The target was Protein TonB from Sphingomonadales: MEGWPHKIAIAAVLAFGFGGAAQASDWKSTVTRLIAAQHSYPRSAQVRGDEGTARVRISVDAGGKITGVELVEPTASQILNREAMRIPQKIGTVPPPPGGPTKLVIPIVWKLT

The starting binder was a nanobody, numbered sequentially along its chain: QLQLVESGGGLVQAGGSLRLSCTASGFLTWMGWFRQGPGKEREFVASIYVALDRTYYADSVKGRFTISRDNAKNTLYLQMNSLKSEDTAVYYCAAADAIGRVPLRRPEDYSYWGKGTRVTVSS

This is the structural model for those sequences.
Amino acid sequence: MEGWPHKIAIAAVLAFGFGGAAQASDWKSTVTRLIAAQHSYPRSAQVRGDEGTARVRISVDAGGKITGVELVEPTASQILNREAMRIPQKIGTVPPPPGGPTKLVIPIVWKLT
Amino acid sequence: QLQLVESGGGLVQAGGSLRLSCTASGFLTWMGWFRQGPGKEREFVASIYVALDRTYYADSVKGRFTISRDNAKNTLYLQMNSLKSEDTAVYYCAAADAIGRVPLRRPEDYSYWGKGTRVTVSS
């Protein structure tokens, strides 16, 4: 929490609303936006024509620290698998989950046009 | 389980307008609209990449249709203007939770679907 810049608090749109599902949806949306911002296609994977979808489980503690990253469904590409694991590690910390510690599975996709 | 419910379909004259709604129990990374005309396969209409707030359209609807959303209501919209008879179809809301750089345009890219709402454009 203390490692967060004050701009991250702005990105967490606080609805003092009464729906727990709406707050959880907003939180997941914010986390996926942070992950999408870090998405990159490694050049070596592009040159080889590597494509695929990796499913990554991210464990988040009550304060928003990413405490675990698990590759639950790898691609056929070790290059893409390493990138899938690196993306959440680059983020490190997200906004605190409104329901306390949680896990989130994120499918990360690499496709050539 | 994500729930998607479309509404707003109906009968409309050619040249007219109609707005479809899709109420969701929550948004995923990709929200989109597909349609299936009589005797045809389900085809892409429009999508929004929620994570980066980017929109994409099939060539056949560009300039006439607008996809949008209301986060507070968890509702996706499709504003359809200048409707033509070939726009007659069942329209489906769809969602996918994938993070990437290439737009998801195929029905098999989407994991969750509504039951559809019928739009009929008469001449």

All structures and binding changes here came from computed predictions, and none was measured.

The first mutant was Y49L/I99V. The binder's Y49 only grazed target A36, whereas I99 lay against T32, I35, A36, H39 and I106 and formed backbone-to-backbone hydrogen bonds with P107 and V109. Versus the starting design, this mutant was predicted to be the weaker binder and was dropped. It had no reliable pose. Shortening the well-packed isoleucine was a plausible cause, but the two mutations could not be separated.

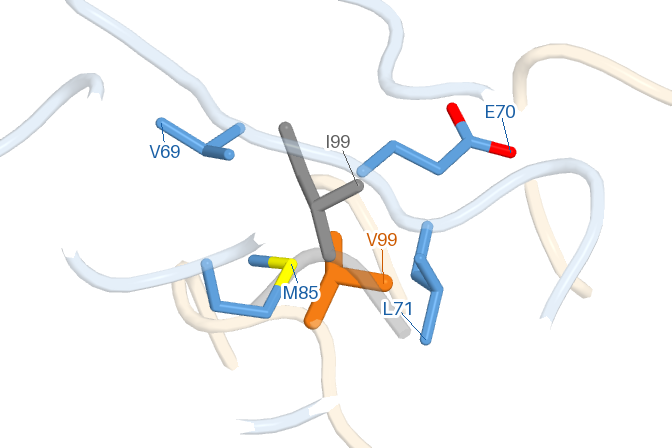
I99V is shown near target V69, E70, L71 and M85 (blue), with the old side chain gray, the new one orange and the old binder overlaid on the new pose. Only one of the repeated predictions is pictured each time, with dashes for its possible hydrogen bonds; the description keeps to bonds found in a majority of the models.

Y49W enlarged the tyrosine that brushed target A36. In the model it appeared to impair binding. The nanobody could not be placed with confidence, and so faint an original contact did not explain why.

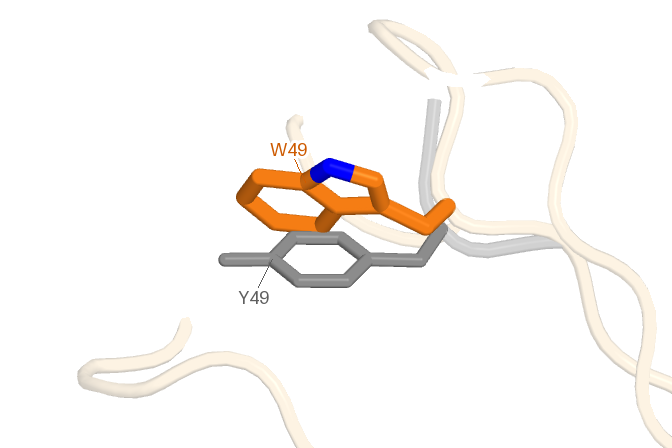
Y49W is shown with the old binder overlaid on the new pose and no target residue near enough to draw.

R106H replaced a binder arginine that sat near another positive charge, target K111. Relative to the working design, still the starting sequence, it weakened the predicted association. No dependable pose emerged. Easing charge repulsion might have been expected to help, so histidine perhaps fitted poorly in some other way.

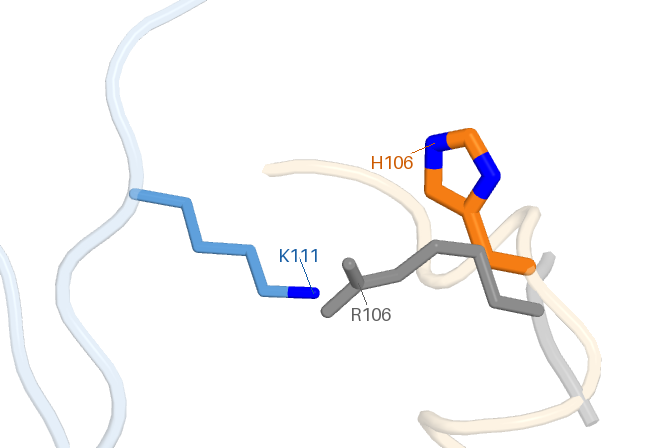
R106H is shown beside target K111.

D97R reversed the charge of a binder aspartate that formed a salt bridge with target K28 and rested on P107. This mutant was probably a weaker binder than the working design, according to the model. Its placement was uncertain, but arginine would likely have turned the attraction to K28 into repulsion.

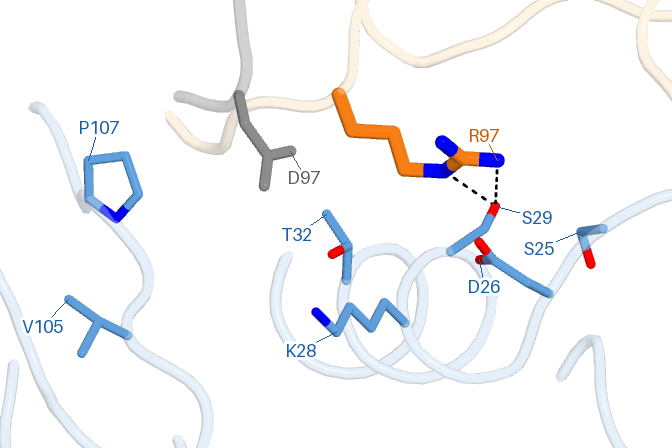
D97R is shown with target residues including D26, K28 and P107.

F27Y added a hydroxyl to a binder phenylalanine that only just reached target S25. When modeled, it appeared to enhance binding greatly, and it became the working design. Y27 packed against S29 and T32 on the target's helix and hydrogen-bonded to T32. The hydroxyl probably anchored the ring among these small polar residues, which phenylalanine had no way to do.

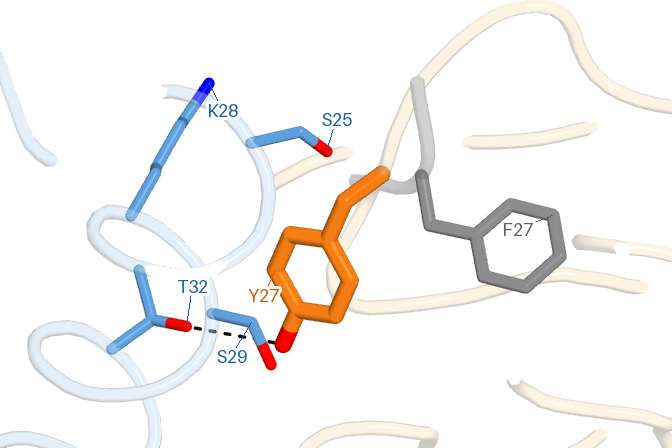
F27Y is shown with target S25, K28, S29 and T32.

D109A removed the binder carboxylate that paired with target K111. Relative to the working design, it sharply weakened the predicted association. A109 made no lasting contact, the binder's R101 and V102 lost their packing on target H39 and K111 respectively, and R106 no longer lay near K111. The salt bridge seemed to have held this whole stretch of loop in place.

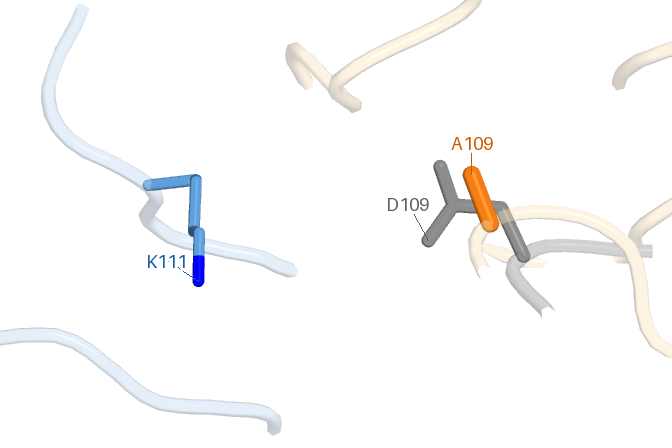
D109A is shown beside target K111.

R106Y put an aromatic ring in place of the arginine near target K111. Versus the working design, this mutant was predicted to be much the weaker binder. As with histidine, there was no trustworthy pose, which suggested that rigid rings suited this position poorly.

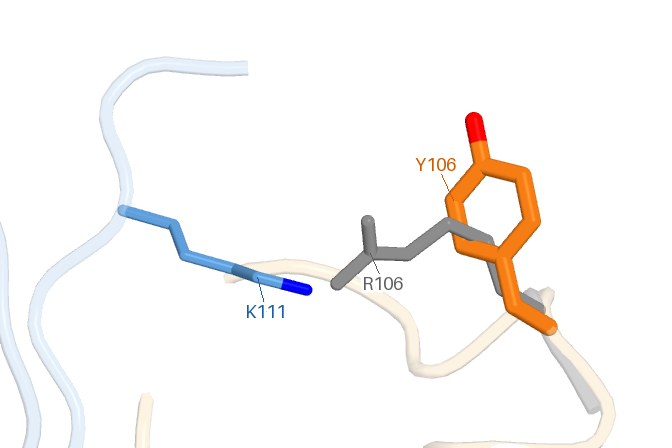
R106Y is shown beside target K111.

R101G removed a binder side chain that leaned on target H39 and hydrogen-bonded to its backbone. In the model, this appeared to impair binding severely. No clear pose was found. Glycine offered no side chain to replace those contacts and may also have made the loop too flexible.

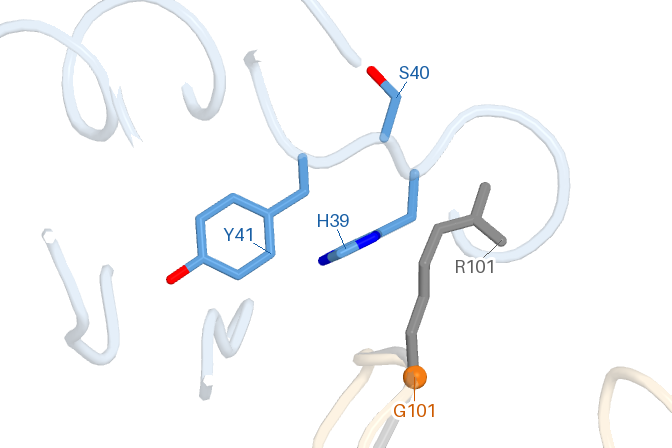
R101G is shown with target H39, S40 and Y41.

R101N exchanged the same arginine, with its contacts to target H39, for a short, neutral amide. It greatly strengthened the predicted association and joined F27Y in the working design. N101 packed against target H39 and Y41 and hydrogen-bonded to the backbone of K111, while the binder's I99 regained packing on H39. A compact polar side chain apparently fitted these target loops better than a long charged one, while supplying contacts that glycine could not.

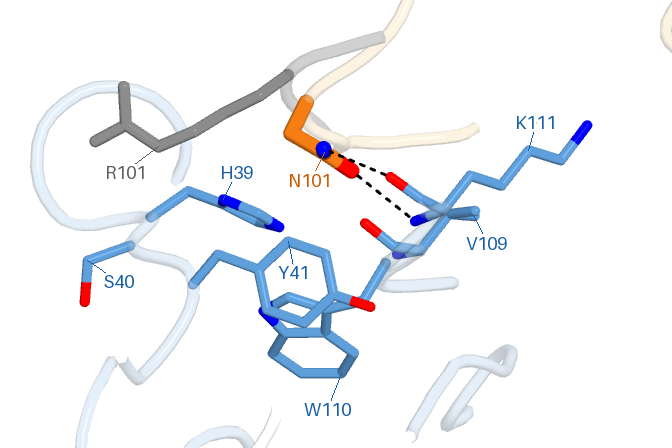
R101N is shown with target residues including H39, Y41 and K111.

L52V shortened the binder leucine resting on target A36. Against the new working design, this mutant was expected to bind far more weakly. Its pose was unresolved. Valine is shorter and branches closer to the backbone, so it may have failed to reach the small alanine.

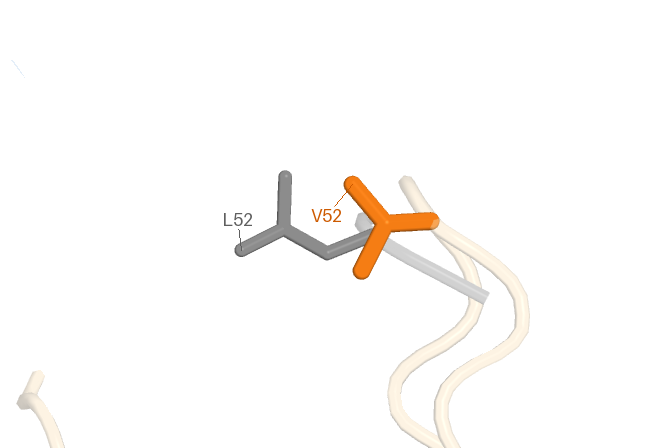
L52V is shown with the old binder overlaid on the new pose and no target residue near enough to draw.

I99Y replaced the isoleucine that touched target T32, I35, A36, H39 and I106 and paired its backbone with P107 and V109. The modeled mutation appeared to impair binding badly. No convincing pose remained. Tyrosine was probably too bulky for the space between the target's helix and strand, and crowding there could also have disturbed the backbone pairing.

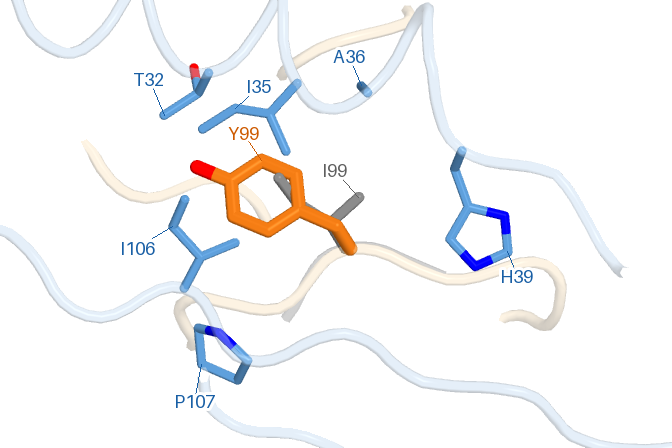
I99Y is shown with target T32, I35, A36, H39, I106 and P107.

Y49W was then tried on the F27Y/R101N background, where the tyrosine still only skimmed target A36. Relative to the working design, it greatly weakened the computed association. Again the placement was unreliable. The contacts offered no explanation, although Y49 might have supported the nanobody's own loops.

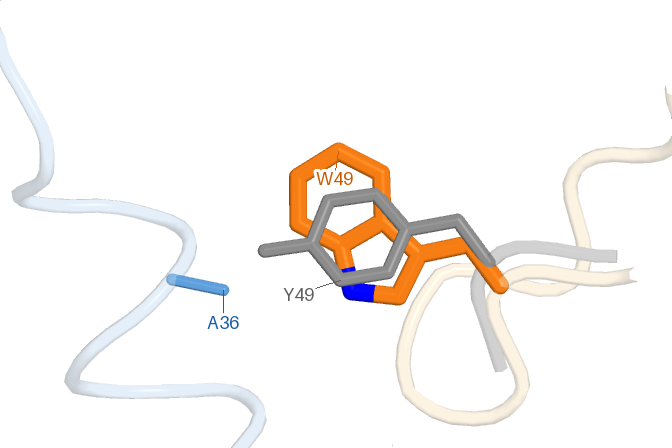
Y49W is shown beside target A36.

V50T/G100V changed a binder valine with a backbone hydrogen bond to target R33 and a glycine that lightly touched target H39 and V109. This mutant was predicted to be the stronger binder, and both mutations entered the working design. T50 kept the bond to R33 and V100 packed against V109. Elsewhere, Y27 lost a backbone hydrogen bond to target S25, and I99 lost its packing on T32 and I106. The new hydrophobic contact may have outweighed these losses, but neither mutation was tested alone.

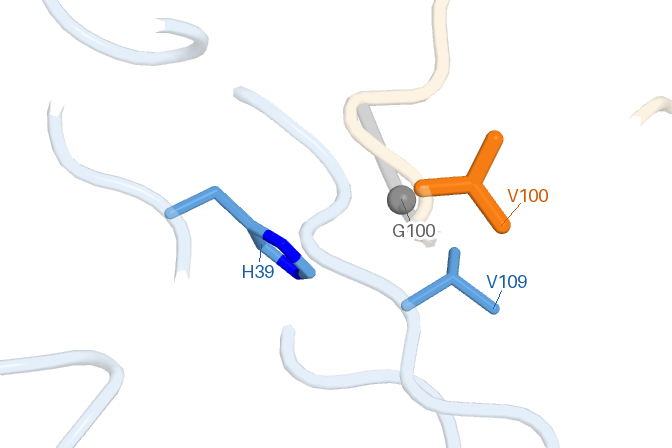
G100V is shown with target H39 and V109.

A51W/R106I altered a binder alanine in glancing contact with target T32, R33 and A36, along with the arginine near target K111. Modeled together, the mutations appeared to impair binding heavily. The pose was too uncertain to interpret. Tryptophan may have crowded the helix, or isoleucine may have suited a polar site poorly; the pair could not show which.

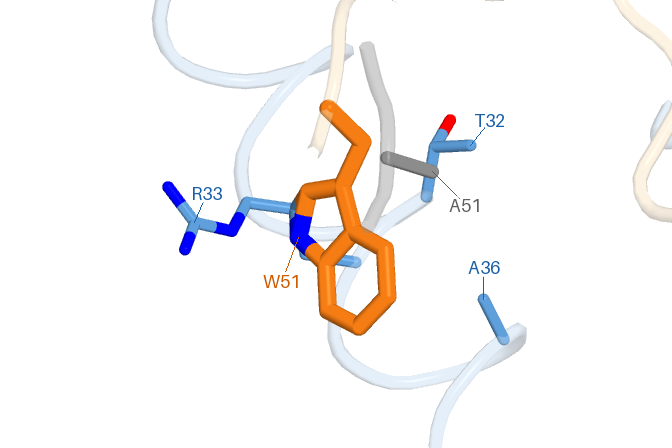
A51W is shown with target T32, R33 and A36.

D53K reversed the charge of the binder aspartate salt-bridged to target R33. Relative to the working design, it weakened the predicted association. K53 found no stable partner, and T50 lost its backbone hydrogen bond to R33. The aspartate had probably helped to position R33 for that bond as well.

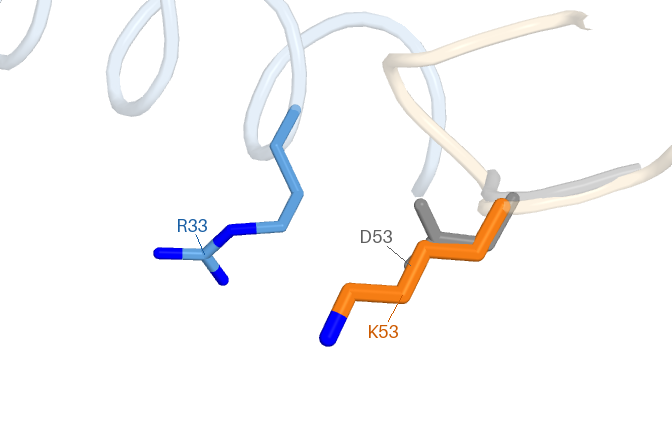
D53K is shown beside target R33.

R106Q replaced the arginine near target K111 with a neutral, flexible side chain. By prediction this mutant was about as good a binder as the working design, and it was not kept. Q106 made no persistent target contact, while Y27 recovered its backbone hydrogen bond to target S25. The charge at this position therefore seemed to matter less than the shape of the side chain.

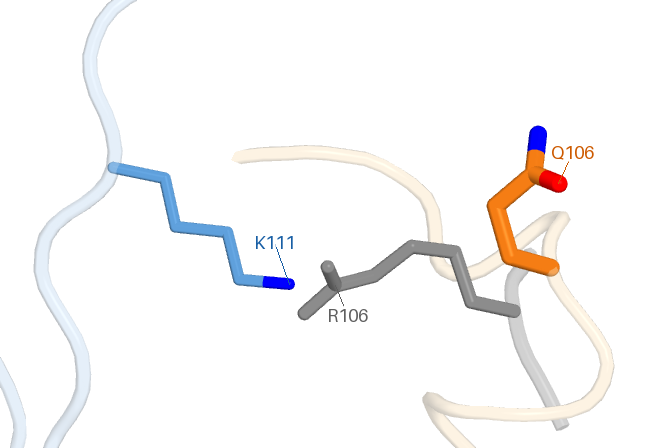
R106Q is shown beside target K111.

The best design overall was F27Y/V50T/G100V/R101N, which had a confidently modeled interface and was predicted to bind far better than the start: QLQLVESGGGLVQAGGSLRLSCTASGYLTWMGWFRQGPGKEREFVASIYTALDRTYYADSVKGRFTISRDNAKNTLYLQMNSLKSEDTAVYYCAAADAIVNVPLRRPEDYSYWGKGTRVTVSS

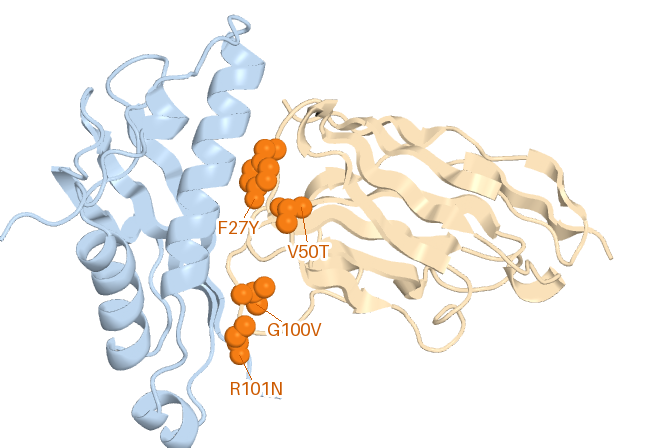
The whole final complex is shown with the target pale blue, the binder pale orange and the side chains that differ from the start as orange spheres.

Against this target, the predictions favored a binder centered on I99, whose aliphatic side chain lay on target I35, A36 and H39 while its backbone paired with the strand at P107 and V109. Along the target's helix, they favored a hydrogen-bonding aromatic at binder position 27 and leucine's reach at 52. The target's loops were best met by a compact amide at 101, and valine at 100 with threonine at 50 helped as a pair. Acidic side chains at binder positions 53, 97 and 109 matched target R33, K28 and K111 respectively.

The predictions disfavored removing or reversing those negative charges, as well as tyrosine at 99, glycine at 101, valine at 52 and tryptophan at 49. Position 106 accepted arginine or glutamine but neither ring that was tried, and Y49L/I99V and A51W/R106I were both combinations to avoid.